# Mutating a nanobody against a Bacillaceae DUF1798 family protein

Target, a DUF1798 family protein from Bacillaceae: MTEDEQKKLHLQTNKLKELNNEAYGYFKLYSEGEKAADFIETVKPFADQVKEELDEWKPLALEWIKWKKPPYLHPEQIDQMAENFEILSVTCFQKDTKRKKLTERYKSIEYTLSLILQP

Starting nanobody, numbered sequentially along the chain: DVQLVESGGGLVQPGGSLRLSCAASESILSIHYLAWYRQGPGEQRELVAVIFRFGIIIYADSVKGRFTISRDNAKNMVYLLMSNLRPEDTAVYYCNRDEDDPWGQGTQVTVSS

Predicted starting complex, target first:
């Protein structure tokens, strides 16, 4: 894996951490407010952005696992994290989302991303 | 390029029910979300319901509790079950995966006594 590919992976991984934090922020905002999130103006742009970033990131993350062979991170965890993030990117706007379940998804995503960013 | 064809519209009395169908030309398993929209006479097209690949659903406030969106991945179909229909539900109904994609012909729903 080239140095440029490793730098790109780190940039993409940090972008995903930012999006994960944004999702948690949206949950706080919409769980406390009376206003529902508009699909076209709010939910769709964020869900699409998360999906696009995950689709670009995932091939490099899988290649990094193949190259570095970390004992603590397997390809199945990458796939599971991506699915959890896609779910989070929508449920963070829904008022009936349970706080415990959303917080667990947020923490699980953060943990997986941090494993790639370890020095 | 997936093509989506709407059907199942018709004339119904207030309080009645209809089931609309959206038939896809290809597998819908990987499509991020599919949505129903409607456009009433002289109105802008508005969102009715969305169903995501992983089963999460969003409804417009005006149809919550009356409409049910569902998908059948094996048949490549998305459905909109409309119950307790009102005259203000009169519209051409469209299914689409993205607003920027071409719109189909739609299917007319008319709620009139």
């Amino acid at each position: 894996m080239t140095e440029d590919e490793q730098k790109k992976l780190h940039l993409q991984t940090n972008k995903l951490k930012e999006l994960n934090n944004e999702a948690y922020g949206y949950f706080k905002l919409y769980s406390e407010g009376e206003k529902a999130a508009d699909f076209i103006e709010t939910v769709k742009p964020f869900a699409d952005q998360v999906k696009e970033e995950l689709d670009e990131w995932k091939p490099l993350a899988l290649e990094w696992i193949k190259w570095k062979k970390p004992p603590y991170l397997h390809p199945e965890q990458i796939d599971q994290m991506a699915e959890n993030f896609e779910i989070l990117s929508v449920t963070c706007f829904q008022k009936d989302t349970k706080r415990k379940k959303l917080t667990e998804r947020y923490k699980s995503i953060e943990y997986t991303l941090s494993l790639i960013l370890q020095p | 390029d997936v093509q989506l064809v709407e059907s199942g519209g018709g004339l119904v009395q207030p309080g009645g029910s209809l089931r609309l169908s959206c038939a896809a030309s290809e597998s819908i398993l990987s499509i991020h979300y599919l949505a129903w929209y409607r456009q009433g006479p002289g109105e802008q097209r508005e969102l009715v319901a969305v169903i995501f690949r992983f089963g999460i659903i969003i409804y417009a406030d005006s149809v919550k509790g009356r409409f049910t969106i569902s998908r059948d991945n094996a048949k490549n179909m998305v459905y909109l079950l409309m119950s307790n229909l009102r005259p203000e539900d009169t519209a051409v109904y469209y299914c689409n995966r993205d607003e920027d994609d071409p719109w189909g012909q739609g299917t007319q729903v008319t709620v009139s006594s």

All structures and reported effects here are computed predictions, not measurements.

## 1. F52V+D98Q

For the F52V+D98Q candidate, predicted binding is worse than for the template, the best design so far, which here is the starting nanobody. In the template, binder Phe52 in CDR2 rests against target Phe39 and Val90, while binder Asp98 in CDR3 only grazes target Lys44. The candidate cannot be placed reliably on the target, so its contacts are unknown. Valine may be too small to replace the ring, but the effects of the two mutations cannot be separated. Neither is kept.

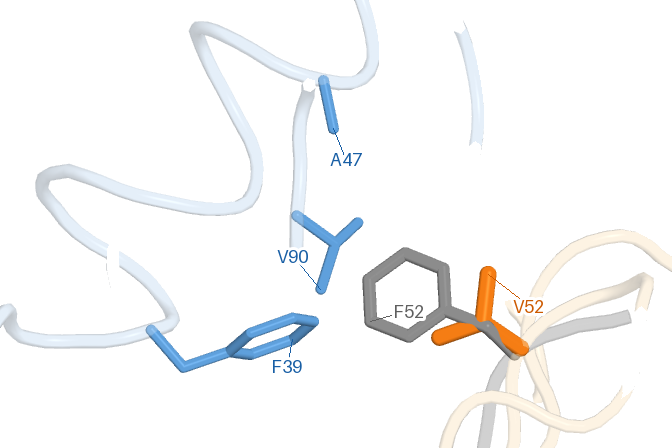
F52V, with the old side chain in gray, the new one in orange, and target Phe39, Ala47 and Val90 in blue. Dashes in these pictures mark polar contacts in a single prediction; a bond that most other predictions lack is treated as absent in the text.

## 2. Y33H+D98N

Y33H+D98N is compared with the template, and its predicted binding is judged about equivalent. Binder Tyr33 in CDR1 lies against target Phe39 and Lys44. Histidine keeps Lys44, leaves Phe39 and hydrogen-bonds to target Asp48, as binder His32 now does too. Binder Asn98 leans on target Lys44 and hydrogen-bonds to it. The added polar contacts may simply offset the lost aromatic packing. The template stays.

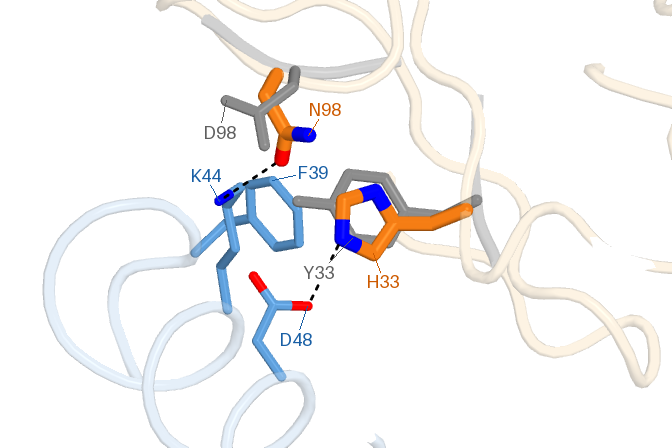
Y33H+D98N with target Phe39, Lys44 and Asp48.

## 3. V50Y

Honestly, the V50Y mutant looks like a large step backward in the prediction. Binder Val50 in CDR2 sits against target Phe39, and with tyrosine there, no dependable arrangement of the complex emerges. A bulky ring may crowd a space that suits valine, though there are no new contacts to check this against. Val50 is retained.

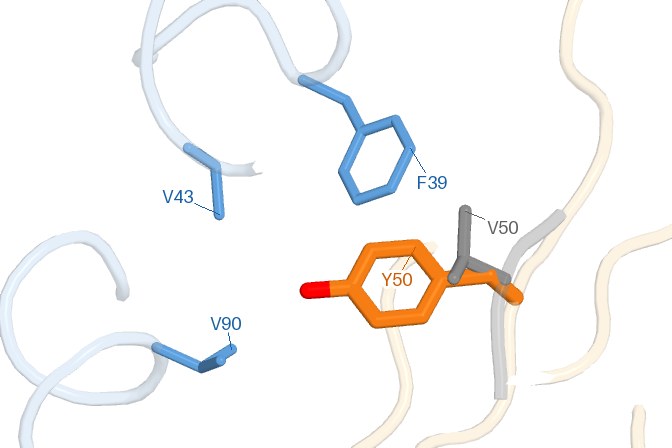
V50Y with target Phe39, Val43 and Val90.

## 4. F52L+D98S

Predicted binding strength for F52L+D98S is lower than for the template. Binder Leu52 still reaches target Val90 but loses the contact that phenylalanine makes with target Phe39. Binder Ser98 has no lasting partner, where aspartate brushes target Lys44. Lost packing between aromatic rings is a plausible cause, although position 52 again does not change alone. Both mutations are dropped.

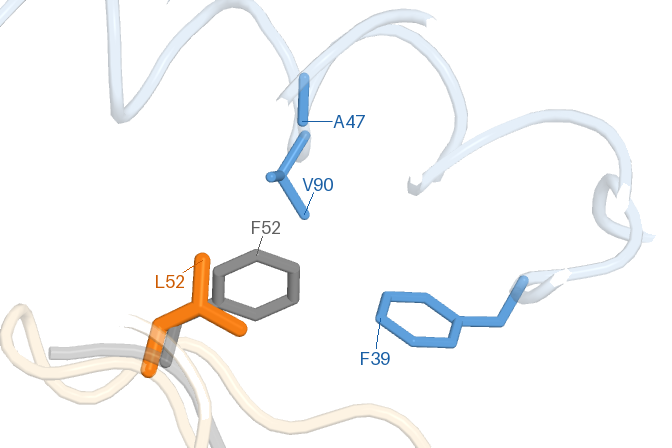
F52L with target Phe39, Ala47 and Val90.

## 5. I58F+D100N

With I58F+D100N included, the binder is expected to outbind the template. Binder Ile58 in CDR2 touches only target Phe39, whereas Phe58 spreads across target Phe39, Val43 and Val90. Binder position 100 in CDR3 makes no consistent contact before or after. Elsewhere, binder Phe52 gains target Ala47, binder Ile56 leaves target Ile87, and the backbone of binder Ile57 loses its hydrogen bond to target Gln94.

Fuller coverage of the hydrophobic patch is the likeliest explanation, though this pair isolates neither mutation. Both carry forward into the new template.

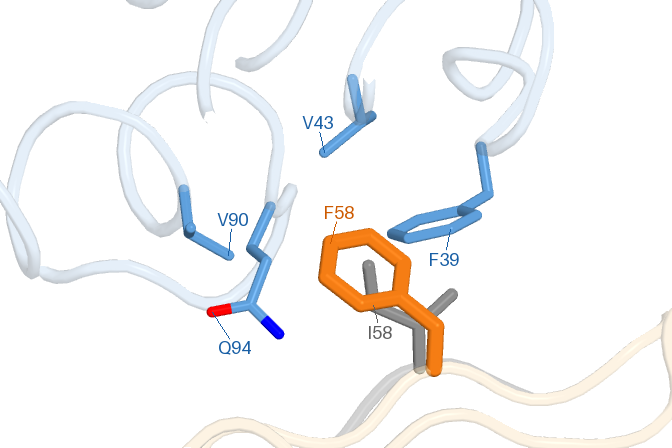
I58F with target Phe39, Val43, Val90 and Gln94.

## 6. Y33Q

With Y33Q, the modelled complex seems more loosely bound. In the current template, binder Tyr33 lies against target Lys44 and Asp48 and hydrogen-bonds to the latter. Glutamine preserves the bond but not the packing, and binder Phe52 loses touch with target Ala47. This suggests that the ring supplies something a hydrogen bond alone cannot. Tyr33 stays.

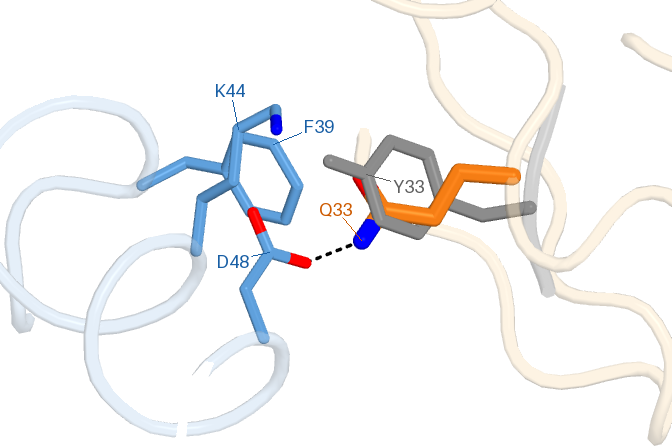
Y33Q with target Phe39, Lys44 and Asp48.

## 7. Y33N

For the Y33N candidate, the interface is predicted to be far weaker than the template's. Binder Asn33 holds on to nothing, giving up tyrosine's contacts with target Lys44 and Asp48. Binder His32 also comes away from target Lys51, and binder Phe52 from target Ala47. Asparagine is shorter than glutamine and probably cannot reach far enough to save even the hydrogen bond. The mutation is discarded.

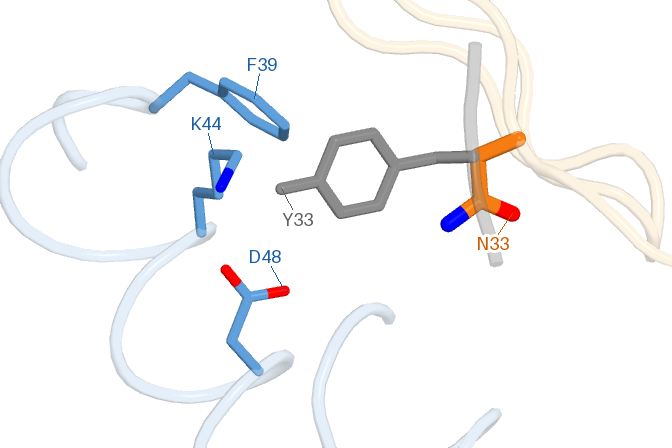
Y33N with target Phe39, Lys44 and Asp48.

## 8. I56D+F58V

Set against the template, I56D+F58V is judged worse in computed binding. In CDR2, binder Ile56 contacts target Val90 and Gln94, and aspartate keeps only Val90. Binder Val58 keeps target Phe39 but loses the ring's reach to Val43 and Val90. Among other shifts, binder Arg53 comes close to the similarly charged target Lys51, and binder Tyr33 loses its hydrogen bond to target Asp48.

Either a charge beside a hydrophobic surface or the smaller side chain at 58 could be responsible. The template is unchanged.

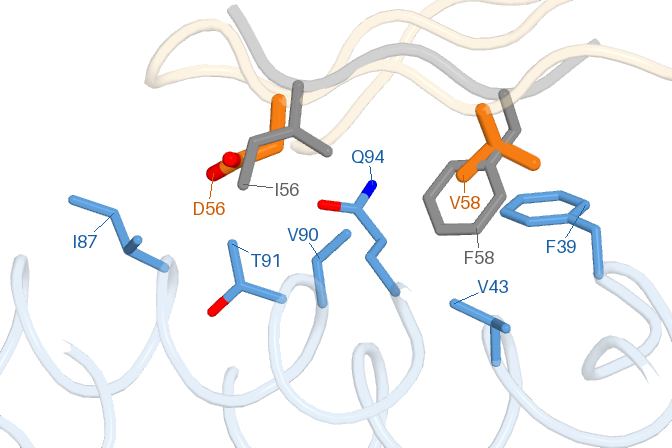
I56D+F58V with target Phe39, Val43, Ile87, Val90, Thr91 and Gln94.

## 9. R53Y

The R53Y mutant looks like an improvement in predicted binding. Binder Arg53 in CDR2 forms a salt bridge with target Glu86. Tyrosine hydrogen-bonds to that glutamate instead and settles against both it and target Glu83. Charged groups are costly to strip of water, so a ring that combines packing with a polar tip may suit this acidic spot better. R53Y joins the template.

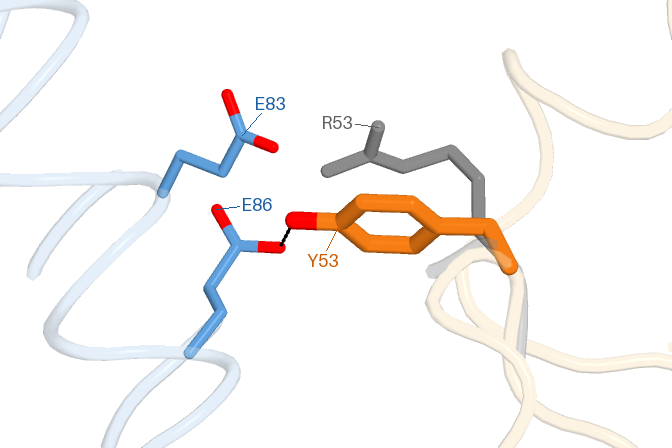
R53Y with target Glu83 and Glu86.

## 10. F58Q

Computed binding strength for F58Q falls below the template's. Binder Gln58 still touches target Phe39 and adds a hydrogen bond to the backbone of target Ala37, but it abandons target Val43 and Val90. Binder Ile57 regains its backbone bond to target Gln94, and binder Glu99 replaces binder Leu47 against target Ile40. The new contacts apparently do not repay the lost hydrophobic coverage, and Phe58 stays.

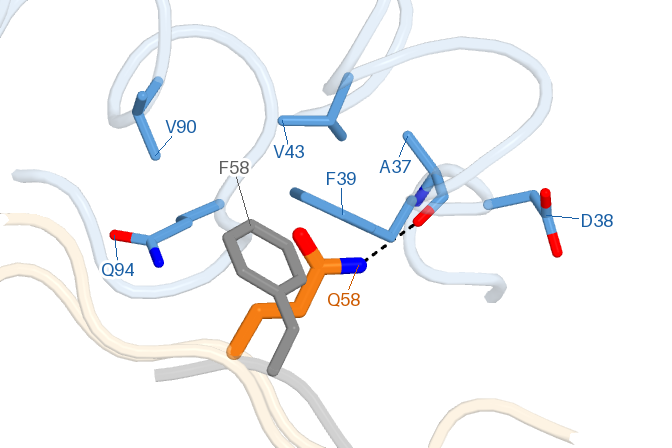
F58Q with target Ala37, Asp38, Phe39, Val43, Val90 and Gln94.

## 11. F52Y

As long as it carries F52Y, the binder is expected to underperform the template. Binder Phe52 contacts target Phe39, Ala47 and Val90. Tyrosine loses Ala47, and the hydrogen bond from binder Tyr33 to target Asp48 also disappears. The added hydroxyl may fit poorly in this nonpolar setting and nudge the ring aside. The mutation is not kept.

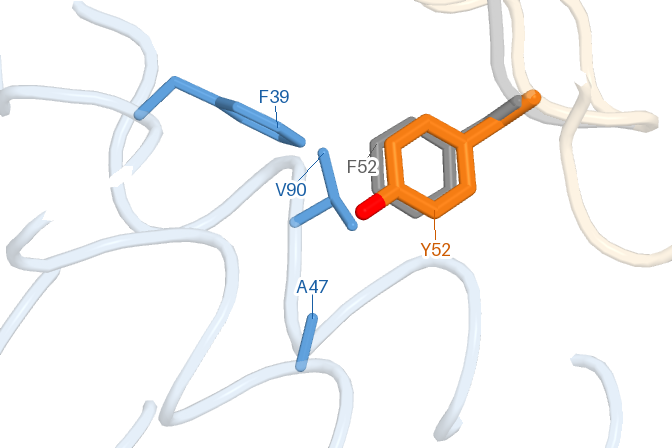
F52Y with target Phe39, Ala47 and Val90.

## 12. F52W

With F52W, the predicted complex seems much more loosely bound than with the template. Like tyrosine, binder Trp52 keeps target Phe39 and Val90 and loses Ala47. Binder Tyr33 again loses its bond to target Asp48, and now binder Leu47 and Phe54 also leave target Ile40 and Val90, respectively. The larger ring probably displaces its neighbours, suggesting a site closely matched to phenylalanine. Phe52 remains.

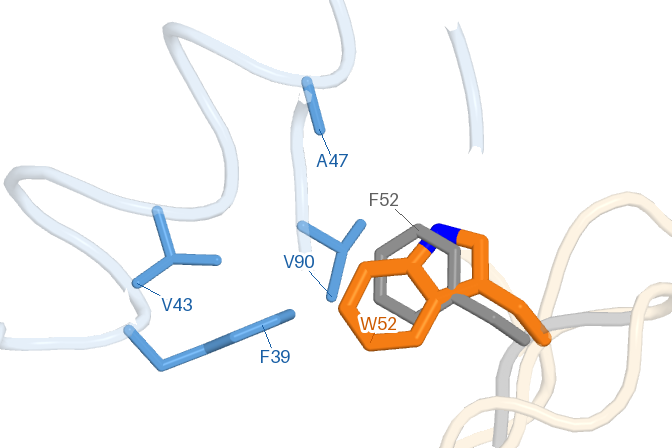
F52W with target Phe39, Val43, Ala47 and Val90.

## 13. H32L+F54Y

For H32L+F54Y, modelled binding is far worse than for the template. In CDR1, binder Leu32 keeps histidine's contact with target Lys51 and adds target Ala47. In CDR2, binder Phe54 covers target Glu86, Ile87 and Val90, whereas tyrosine trades Val90 for Glu83 and hydrogen-bonds to Glu86. Binder Tyr53 meanwhile loses its whole hold on that glutamate.

The adjacent tyrosines may compete for one partner, but a cost from leucine cannot be excluded. Neither mutation carries forward.

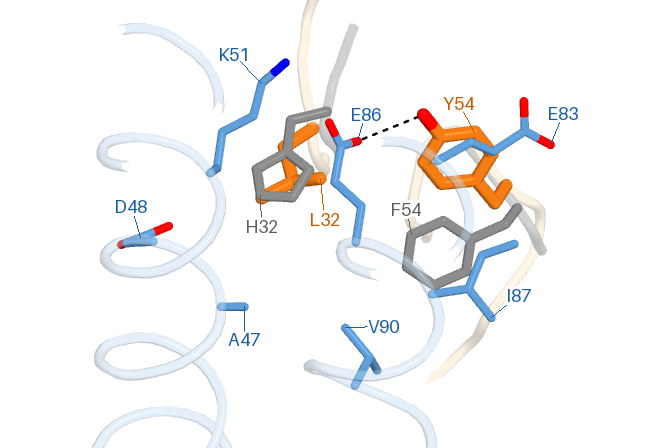
H32L+F54Y with target Ala47, Asp48, Lys51, Glu83, Glu86, Ile87 and Val90.

## 14. H32W

H32W is weighed against the template, and its predicted binding is judged better. Binder His32 meets only target Lys51. Tryptophan extends over target Ala47, Lys51 and Glu86 and hydrogen-bonds to target Asp48, while binder Tyr33 gives up its own bond to that residue. The broad indole seems to help by bridging two helical stretches of the target while also offering a hydrogen-bond donor. H32W enters the template.

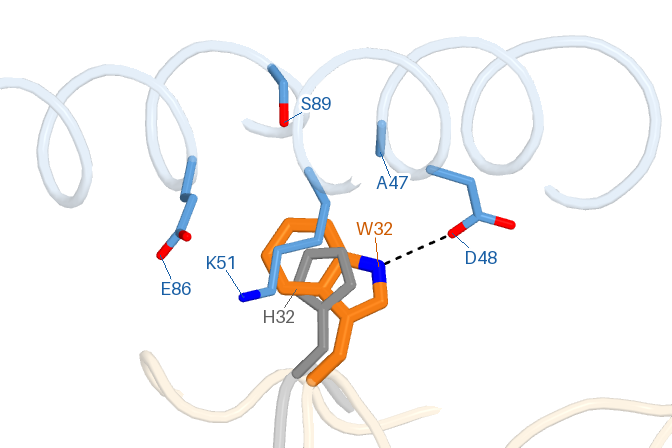
H32W with target Ala47, Asp48, Lys51, Glu86 and Ser89.

## 15. I57T

Honestly, the I57T mutant looks like a wash in the prediction. Binder position 57 lies in CDR2 between residues that touch the target, yet neither isoleucine nor threonine makes a persistent contact. That probably explains why a smaller, more polar side chain matters so little. The template keeps Ile57.

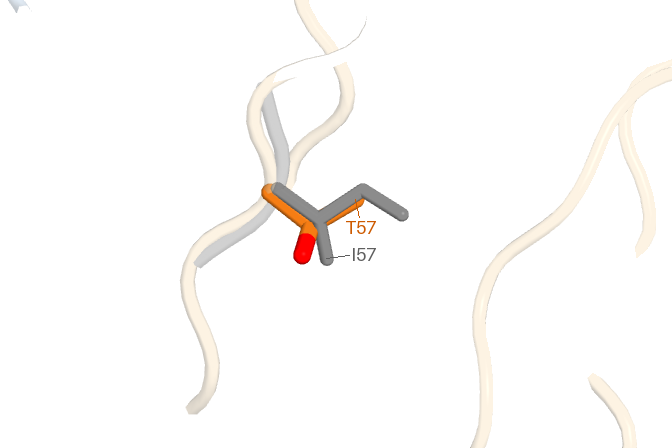
I57T, with no target residue near enough to draw.

## 16. S30N

Predicted binding strength for S30N seems level with the template. Binder Ser30 in CDR1 has no stable partner on the target, and asparagine finds none either. Exchanging small polar residues outside the contact surface appears to change little, and Ser30 stays.

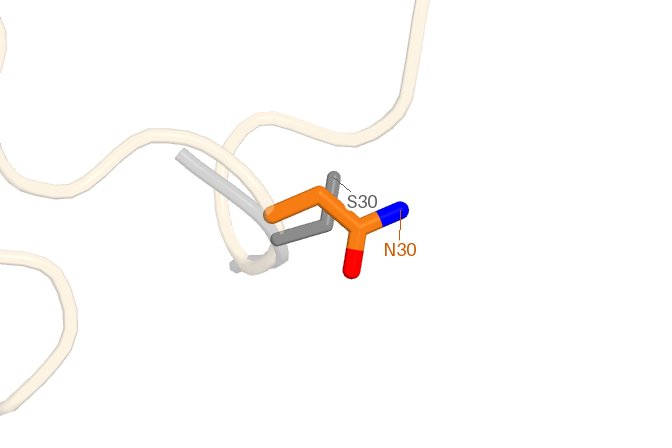
S30N, with no target residue close enough to show.

## 17. F58L

With F58L in place, the binder is expected to fall far short of the template. Binder Leu58 retains target Phe39 but not phenylalanine's contacts with Val43 and Val90. Binder Leu47 and Ile56 also lose target Ile40 and Gln94, respectively, although binder Tyr33 regains target Lys44. Hydrophobicity alone seems insufficient at 58: of the side chains tried, only the aromatic ring spans the patch. Phe58 is retained.

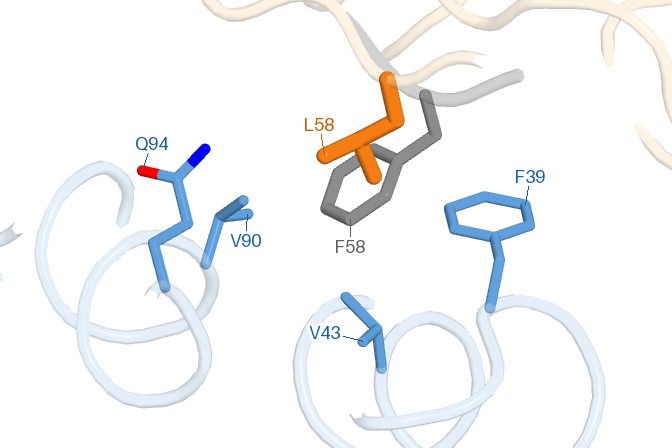
F58L with target Phe39, Val43, Val90 and Gln94.

## 18. F54R

With F54R, the computed complex seems far more loosely bound. Binder Arg54 forms salt bridges with target Glu83 and Glu86 and still touches Ile87, but loses phenylalanine's contact with target Val90. Several other contacts rearrange, including the loss of binder Leu47 from target Ile40. Tyrosine at 54 also leaves Val90, so that hydrophobic contact may matter more than pairing with the nearby acids. The template stands.

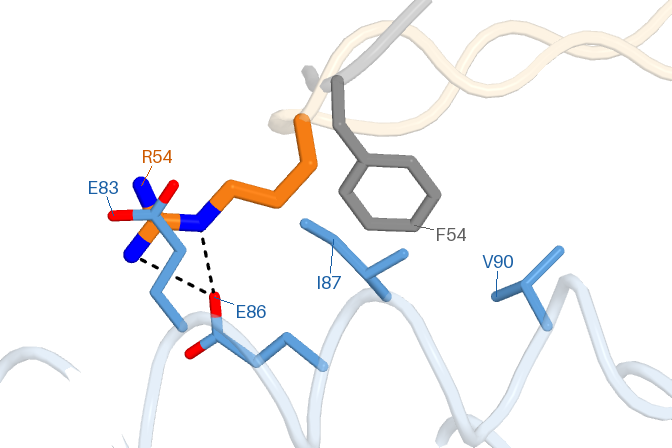
F54R with target Glu83, Glu86, Ile87 and Val90.

## 19. Y53R

For Y53R, the interface is predicted to be much weaker than the template's. Restoring the binder's original arginine replaces tyrosine's packing and hydrogen bond at target Glu86 with a salt bridge. Binder Tyr33 and Phe52 pick up target Lys44 and Ala47, respectively, without rescuing the result. As in candidate 9, a ring with a hydroxyl appears to suit this site better than a positive charge. Tyr53 stays.

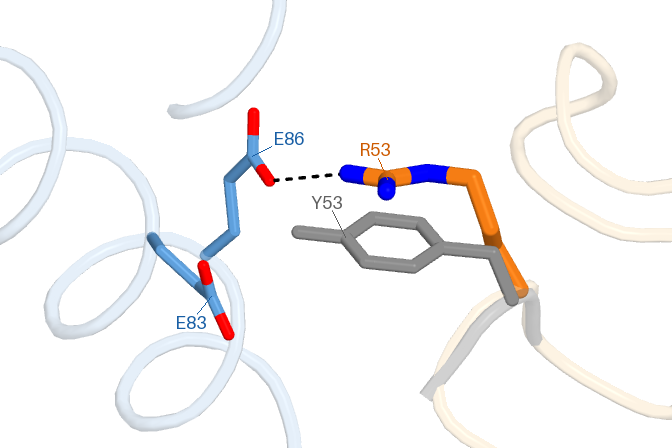
Y53R with target Glu83 and Glu86.

## The resulting design

The overall best is candidate 14, which carries H32W+R53Y+I58F+D100N. It is predicted to bind far better than the starting nanobody, and its interface is modelled with confidence.

Final sequence: DVQLVESGGGLVQPGGSLRLSCAASESILSIWYLAWYRQGPGEQRELVAVIFYFGIIFYADSVKGRFTISRDNAKNMVYLLMSNLRPEDTAVYYCNRDENDPWGQGTQVTVSS

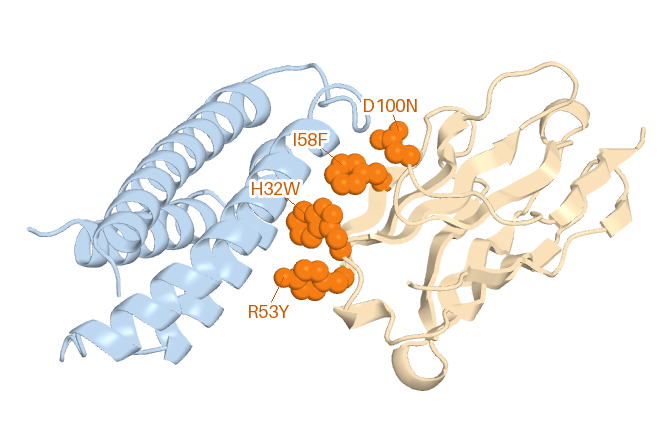
The whole final complex, with the target in pale blue, the binder in pale orange, and side chains that differ from the start as orange spheres.

## What this target wants from a binder

The predictions favor close-fitting hydrophobic side chains around target Phe39, Val43, Ile87 and Val90, supplied mainly by CDR2. Phenylalanine is the preferred residue among those tried at binder positions 52, 54 and 58. Binder Val50, Ile56 and framework Leu47 complete this surface.

At the polar margin, they favor rings that both pack and hydrogen-bond: binder Trp32 at target Ala47, Asp48 and Lys51, and binder Tyr53 at target Glu86. Binder position 33 also fares better with a ring than with an amide. Binder Asp98 ends up in a salt bridge with target Lys44, but neither it nor binder Asn100 is tested alone. The mutations tried at binder positions 30 and 57 make little difference.

The predictions disfavor tyrosine at binder position 50, anything larger than phenylalanine at 52, and smaller nonaromatic residues at 58. They also disfavor arginine at 53 or 54, despite the target's nearby glutamates. On this surface, giving up aromatic packing for a salt bridge or a hydrogen bond never improves predicted binding in these candidates.